Side-chain swaps in a minibinder modelled against an Evansella helix-turn-helix protein

A leucine set among three arginines on a single helix marks the site considered here, a surface where hydrocarbon and positive charge lie side by side. It belongs to a helix-turn-helix protein from Evansella, of which the sequence below may be one domain.

Target sequence: MNTKPVLNFSLGKIIRLRRVSKGMKQETLAELADIDVSYISEIETGKRNPTYNVLYHLARALDTYPSEISKEVELDVYDKLEKHS

Starting binder, 72 residues: SYKGLTPKEVIDTAIKFLIKHSPELDQTGGMSDDEADAVHSRNAKIAQAILASGKFKTEEEVKAEFLKLLAQ

This is the structural model for those sequences.
């Protein structure tokens, strides 16, 4: 099973949901995380996998922790990646 | 149970709810970024309002109320 598309899409969805839930624009998140807005757009659409350092800054900008985001991704994709029954 | 959630817990719980029920509740495939943001913003506000109310005990009750409000 190729996990890259599933993980990238889930991560991007969660980052977008958290950003939008805080009423934050992509440009604002980019400023707070000190990365280009195009990078945010690519992450949110699942086209790019952030480095851990970028993920840390994104999490801080979203007032959360990388561990919370990782847990959310795991729960979102668990059945999709672990077909076991 | 969703009683007594802090503002942060409301946001976090709403995110988990919306993730679990995607794409049923959002169906943003093929939308522009701006259109997708609008759908997610609307859904986040609805879910947060339901969860902040503290009126509902189960995820099924929250989903039923979400669908009711979405249809308005």
């Amino acid at each position: 099973m190729n996990t890259k598309p599933v993980l990238n899409f889930s991560l991007g969805k969660i980052i977008r949901l958290r950003r939008v839930s805080k009423g934050m624009k992509q440009e604002t998140l980019a400023e707070l995380a000190d990365i280009d807005v195009s990078y945010i757009s690519e992450i949110e659409t699942g086209k790019r996998n952030p480095t851990y350092n970028v993920l840390y800054h994104l999490a801080r900008a979203l007032d959360t922790y990388p561990s919370e985001i990782s847990k959310e991704v795991e729960l979102d994709v668990y059945d999709k990646l672990e077909k076991h029954s | 149970s969703y009683k007594g959630l802090t503002p942060k817990e409301v946001i976090d719980t709403a995110i988990k709810f919306l993730i679990k029920h995607s794409p049923e509740l959002d169906q943003t495939g093929g939308m522009s970024d701006d259109e997708a943001d609008a759908v997610h913003s609307r859904n986040a506000k609805i879910a947060q309002a339901i969860l902040a109310s503290g009126k509902f005990k189960t995820e099924e009750e929250v989903k039923a109320e979400f669908l009711k409000l979405l249809a308005q």

Nothing here has been measured: the structures and the effects on binding all come from computational prediction.

In the starting model, the binder meets the target mainly through its helices 1 and 3. Helix 1 lies along target Ile14, Leu17 and Arg18, while helix 3 faces target Arg16, Arg19, Val20 and Ser21. Each design introduces one or two swaps into the best design so far, initially the starting binder, and is compared with it.

(1) With p.Ile15Thr, predicted binding is about the same. In binder helix 1, Ile15 rests against target Arg18. The smaller threonine keeps that contact and also reaches target Ser21, to which it forms a hydrogen bond. Elsewhere, binder Asp12 loses its salt bridge to Arg18, Ile19 shifts from target Asp76 to Glu72, and Ala36 meets target Arg16. These gains and losses may roughly cancel, and the swap is not kept.

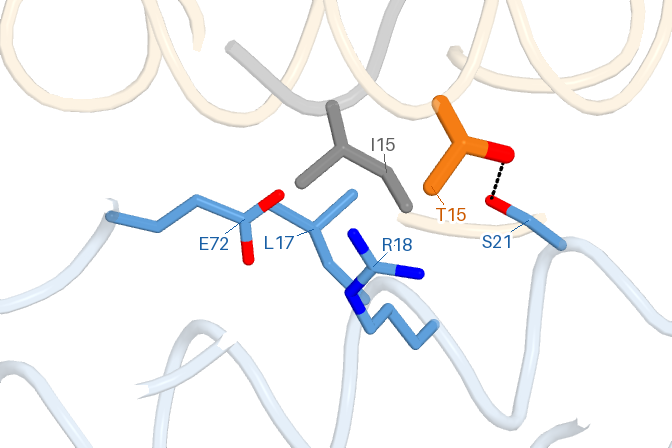
The p.Ile15Thr swap beside target Leu17, Arg18, Ser21 and Glu72, with the old side chain in gray, the new one in orange and target residues in blue. Here and below, any dashes link polar atoms that lie close in one sampled model; the description keeps to bonds found in a majority of the models.

(2) The swap p.Gln48Met leaves predicted binding essentially unchanged. Gln48, in binder helix 3, only grazes target Ser21, whereas the flexible, nonpolar methionine settles against it. A serine offers little hydrophobic surface to bury, which may be why the closer fit brings no clear benefit. The starting binder remains the best design so far.

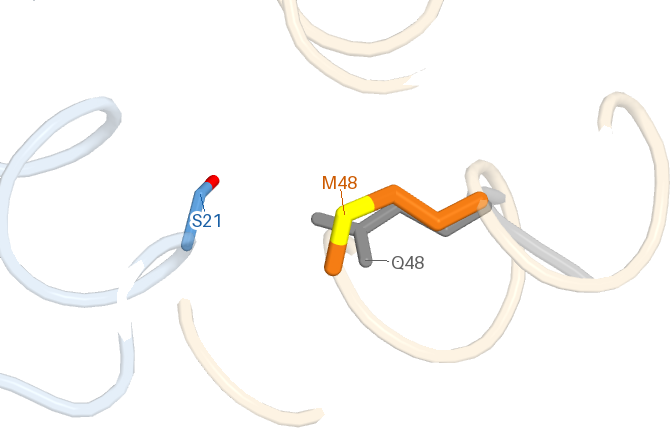
The p.Gln48Met swap next to target Ser21.

(3) Predicted binding is much weaker for p.Lys16Tyr + p.Asp37Glu. Originally, Lys16 of binder helix 1 lies near the like-charged target Lys71. Asp37 of helix 3 forms salt bridges with target Arg16 and Arg19 and touches Val20, although the acidic Glu44 is also close. The variant cannot be placed reliably on the target, so its contacts are unknown. Glutamate preserves the charge but carries it one carbon farther out, and tyrosine adds a bulky ring. Either could be responsible, and both are discarded.

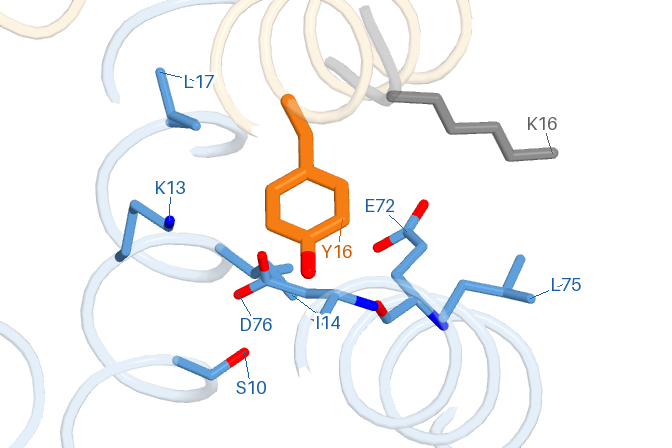
The p.Lys16Tyr swap, overlaid on the earlier pose, with target Ser10, Lys13, Ile14, Leu17, Glu72, Leu75 and Asp76.

(4) The design carrying p.Ala36Leu has weaker predicted binding. Ala36, in binder helix 3, just brushes target Arg16, and leucine makes fuller contact with it. Binder Leu25 and Asp26 also engage target Lys13, the latter through a salt bridge, and Ile19 reaches target Glu72. These added contacts do not explain the decline. One possibility is that leucine crowds an arginine that binder Asp33 and Asp37 both pair with. Alanine stays.

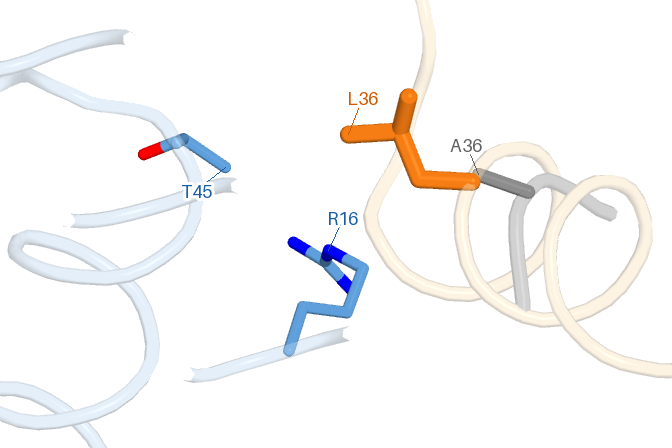
The p.Ala36Leu swap with target Arg16 and Thr45.

(5) For p.Asp12Trp, predicted binding becomes much weaker. Asp12 in binder helix 1 forms a salt bridge with target Arg18; with tryptophan in its place, the model finds no dependable binding arrangement. The swap both removes a complementary charge and inserts the largest side chain. Because design 1 loses the same salt bridge at no evident cost, the bulk of the ring probably contributes. Aspartate is retained.

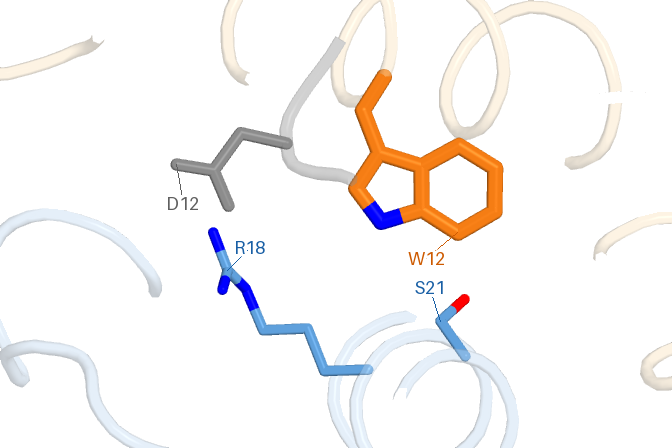
The p.Asp12Trp swap, overlaid on the earlier pose, with target Arg18 and Ser21.

(6) Combining p.Leu18Tyr + p.Ser22Pro gives weaker predicted binding. Leu18 of binder helix 1 lies against target Leu17, and tyrosine maintains that contact. Ser22, in the following loop, touches target Lys13, whereas proline has no lasting partner on the target. Binder Ile19 picks up target Glu72 and Leu75. The ring may suit Leu17 less well than an aliphatic chain does, or proline may constrain the loop unfavorably. The two effects cannot be separated, and neither swap is kept.

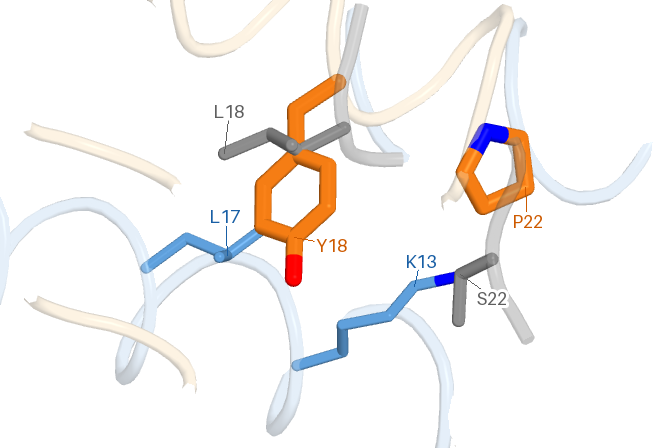
The p.Leu18Tyr and p.Ser22Pro swaps with target Lys13 and Leu17.

(7) On its own, p.Asp37Pro makes predicted binding much weaker. The carboxylate that pairs with target Arg16 and Arg19 is gone, and the binder no longer takes up a well-defined position. Proline also lacks the backbone amide hydrogen needed within a helix, so it may distort binder helix 3 as well as removing the charge. Asp37 stays in place.

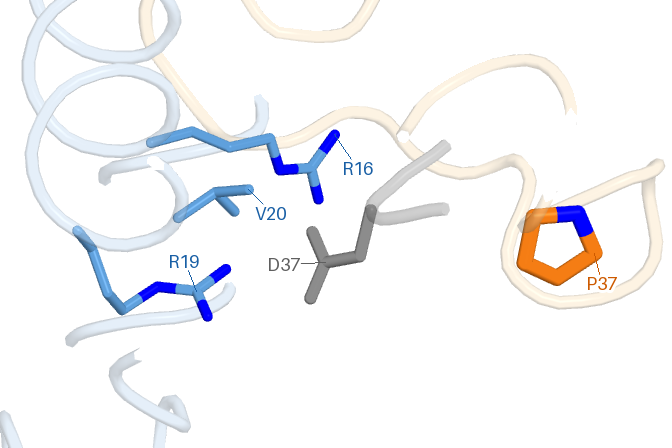
The p.Asp37Pro swap, overlaid on the earlier pose, with target Arg16, Arg19 and Val20.

(8) With p.Gln48Met + p.Phe66Tyr, predicted binding is much stronger. As in design 2, Met48 in binder helix 3 turns a glancing contact with target Ser21 into a firm one. Position 66, in helix 4, has no sustained target contact as either phenylalanine or tyrosine. New contacts appear along helix 1, between binder Lys8 and target Asp63, binder Ile11 and target Ser21, and binder Ile15 and target Glu72. Since Met48 alone makes little difference, Tyr66 appears to matter, either by itself or together with methionine. It might alter how the binder's helices sit together, but the contacts do not reveal a mechanism. Both swaps are carried forward in the new best design so far.

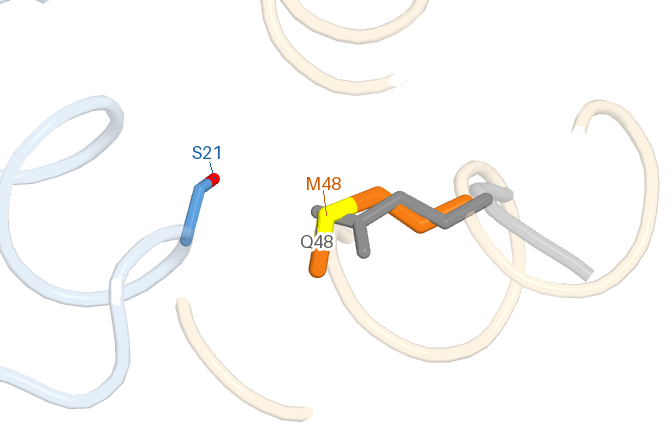
The p.Gln48Met swap of this design beside target Ser21.

(9) Predicted binding hardly moves with p.Ile11Glu. Ile11 in binder helix 1 leans on target Ser21; glutamate instead forms salt bridges with target Arg18 and Lys22. Binder Lys8 gains a hydrogen bond to the backbone of target Asp63 but also approaches the like-charged Arg18, and binder Ala44 meets Ser21. Exposed ion pairs compete with water and often yield little net gain, which could account for the result. The swap is not adopted.

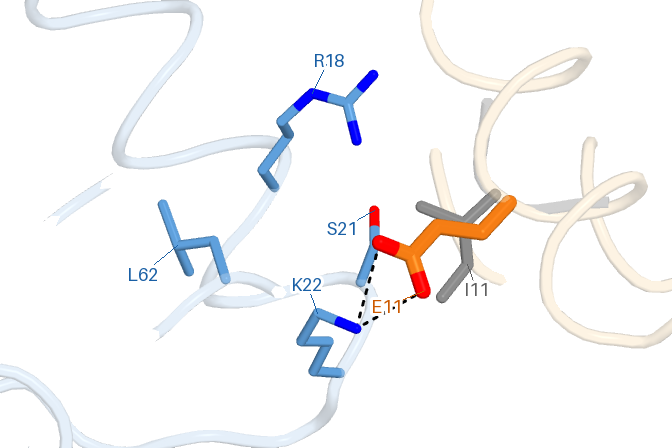
The p.Ile11Glu swap with target Arg18, Ser21, Lys22 and Leu62.

(10) The pair p.Lys8Arg + p.Asp37His results in much weaker predicted binding. In binder helix 1, Arg8 scarcely reaches target Asp63, which lysine had contacted. In helix 3, His37 touches target Val20 and hydrogen bonds to its backbone, but the salt bridges to Arg16 and Arg19 disappear. Binder Asp33 takes up Arg19 while losing a backbone hydrogen bond with Arg16, and binder Ile11 and Leu18 lose target Ser21 and Leu17, respectively. Loss of the acid at position 37 is a plausible cause, though this design does not isolate it. Both swaps are dropped.

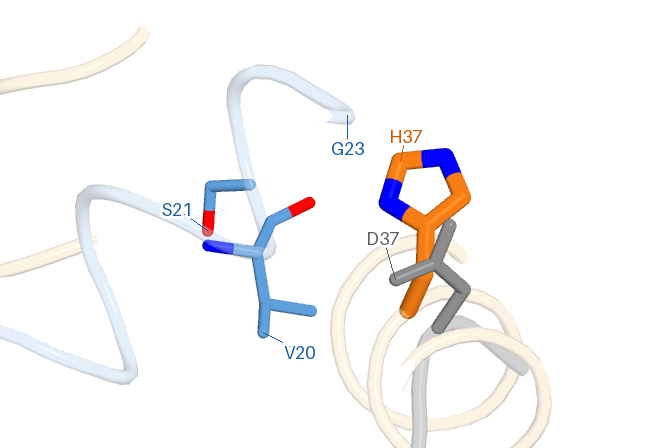
The p.Asp37His swap with target Val20, Ser21 and Gly23, the earlier binder overlaid on the new pose.

(11) After p.His40Gln, predicted binding is much as before. His40, in binder helix 3, now lies across target Lys13, Arg16 and Leu17. Glutamine keeps Arg16 and Leu17, gives up Lys13 and adds a hydrogen bond to the Leu17 backbone, while binder Ala44 meets target Ser21. One polar side chain seems to serve about as well as the other, and histidine remains.

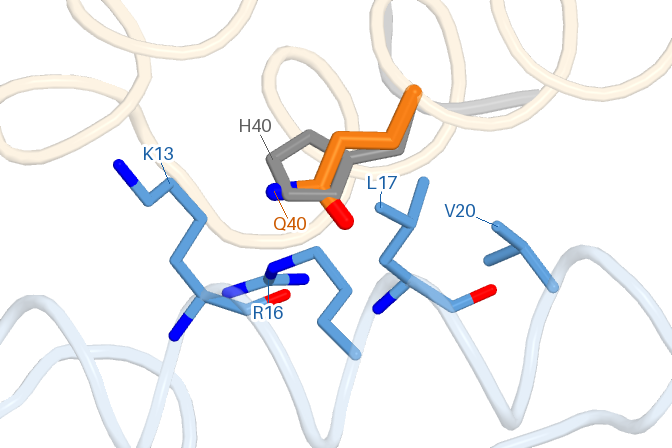
The p.His40Gln swap with target Lys13, Arg16, Leu17 and Val20.

(12) The swap p.Lys8Asn has no clear effect on predicted binding. Lys8, near the start of binder helix 1, touches Asp63 in a target loop. The shorter, neutral asparagine loses that contact and only skims target Lys22, suggesting that this peripheral interaction contributes little. The best design so far is unchanged.

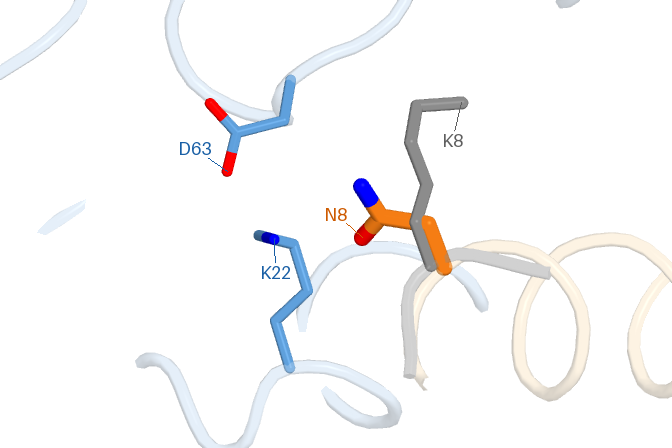
The p.Lys8Asn swap with target Lys22 and Asp63.

(13) Predicted binding is stronger with p.His40Phe. In binder helix 3, phenylalanine retains histidine's contacts with target Lys13, Arg16 and Leu17 and extends to Val20. Leucine, valine and the hydrocarbon stems of lysine and arginine form a largely nonpolar patch, which a phenyl ring probably covers better than histidine or glutamine can. The gain comes even though binder Lys8 loses target Asp63 and binder Asp37 loses Val20. Phe40 joins Met48 and Tyr66 in the best design so far.

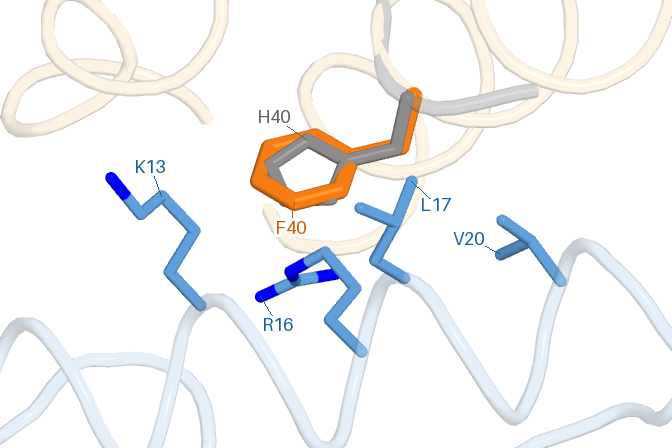
The p.His40Phe swap with target Lys13, Arg16, Leu17 and Val20.

(14) For p.Lys16Met + p.Asp37Pro, predicted binding is much weaker. By this stage, Lys16 in binder helix 1 forms a salt bridge with target Glu68, and Asp37 in helix 3 still pairs with target Arg16 and Arg19. Both charges are removed, and no trustworthy placement of the binder emerges. Proline alone has a similar effect in design 7, so it is probably sufficient here, leaving the effect of methionine unknown. Neither swap is carried forward.

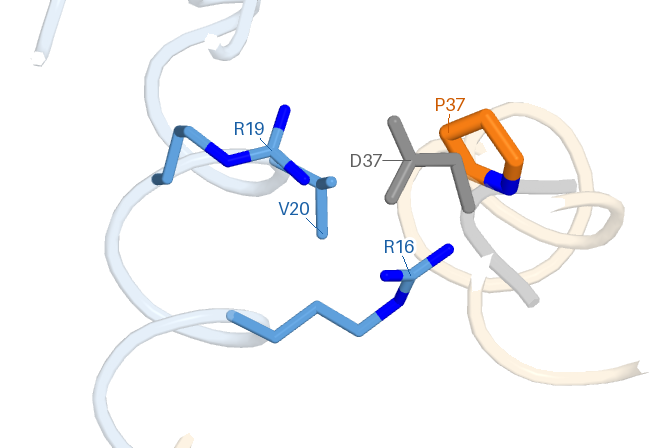
The p.Asp37Pro swap of this design with target Arg16, Arg19 and Val20.

(15) Introducing p.Thr13Leu + p.Met48Lys leaves predicted binding at about the same level. Position 13, in binder helix 1, makes no regular target contact with either side chain. In helix 3, Lys48 lies against target Ser21 as methionine did and adds a hydrogen bond to its backbone. Binder Lys8 and Asp37 regain target Asp63 and Val20, respectively, and binder Asp26 meets target Phe9. A long, flexible chain appears adequate at position 48, whether charged or not. The pair is not kept.

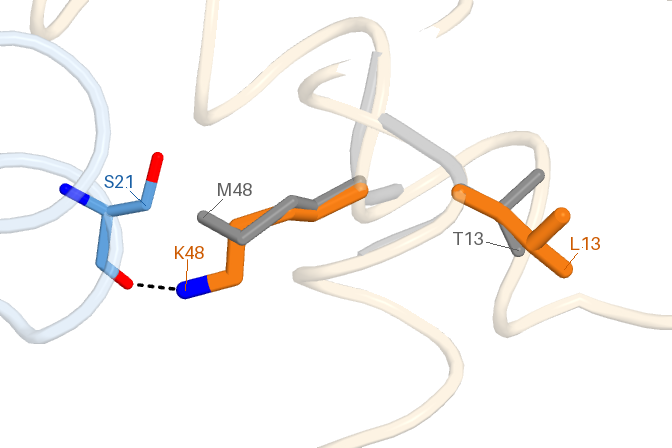
The p.Met48Lys and p.Thr13Leu swaps with target Ser21.

(16) The combination p.Ile15Gln + p.Asp37Arg shows much weaker predicted binding. Ile15 in binder helix 1 now contacts target Leu17, Arg18 and Glu72, whereas glutamine offers only a hydrogen bond to Glu72. In helix 3, Arg37 touches target Val20 but cannot replace the salt bridges to Arg16 and Arg19. The binder shifts: its Ile11, Asp12 and Leu18 lose their partners, while its Thr28 and Met31 form backbone hydrogen bonds with Arg16. Repulsion between arginines and loss of nonpolar contact could both contribute. The swaps are discarded.

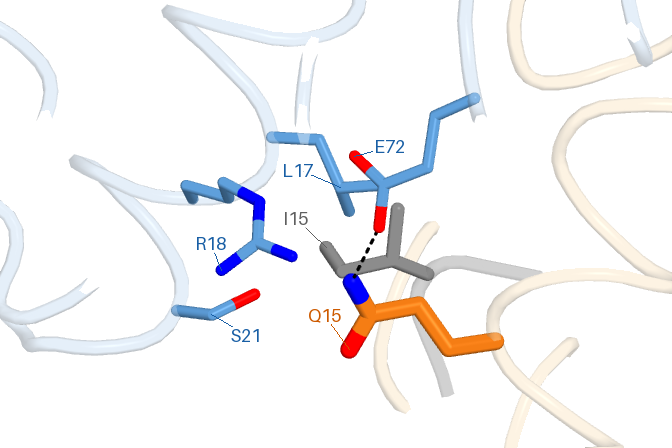
The p.Ile15Gln swap with target Leu17, Arg18, Ser21 and Glu72.

(17) With p.Gln27Asn, predicted binding shows no appreciable change. Position 27, in binder helix 2, has no persistent contact with the target before or after the swap. Shortening an amide side chain there would be expected to matter little, and glutamine is retained.

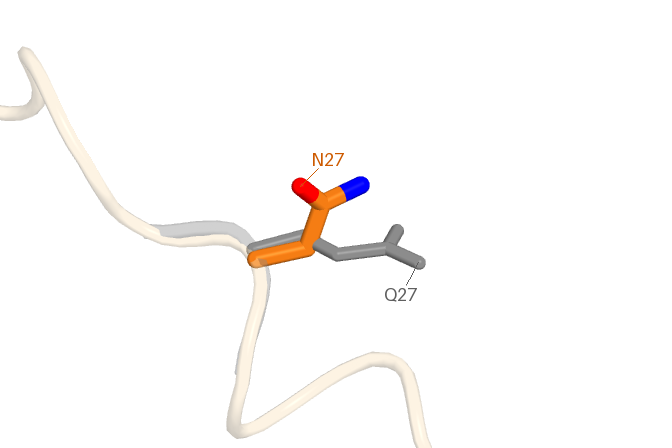
The p.Gln27Asn swap, with no target residue near enough to be drawn.

The best design overall is design 13, which differs from the start by p.His40Phe + p.Gln48Met + p.Phe66Tyr. Its predicted binding is much stronger than that of the starting binder, and its interface is modelled with confidence.

Final binder sequence: SYKGLTPKEVIDTAIKFLIKHSPELDQTGGMSDDEADAVFSRNAKIAMAILASGKFKTEEEVKAEYLKLLAQ

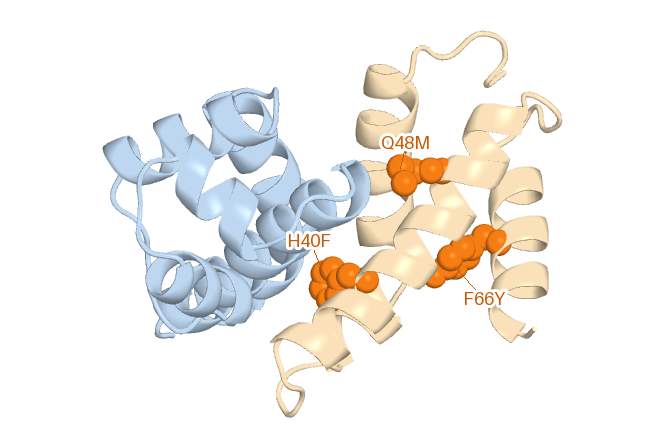
The final complex, with the target in pale blue, the binder in pale orange and the side chains that differ from the start as orange spheres.

For this target, the predictions favor a nonpolar center bordered by acidic side chains. Binder Phe40 covers target Lys13, Arg16, Leu17 and Val20, and does better than the polar alternatives tried. Binder Ile15, Leu18 and Leu25 also meet Leu17, and Ile19 meets target Ile14, although position 15 tolerates threonine. Around them, binder Asp37 pairs with target Arg16 and Arg19, Asp33 with Arg16, Asp12 with Arg18, Asp26 with Lys13, and Lys16 with Glu68. Every design that replaces Asp37 has much weaker predicted binding, even with glutamate, though only proline is tested alone.

The models also favor Tyr66, away from the interface, together with a long side chain at position 48 against target Ser21. Binder positions 8, 11, 13 and 27 appear more permissive, and extra polar contacts at the rim bring no clear predicted gain. The changes to avoid are loss of the aspartate at position 37, a bulky ring at position 12, a larger side chain such as leucine at position 36, and Tyr18 combined with Pro22.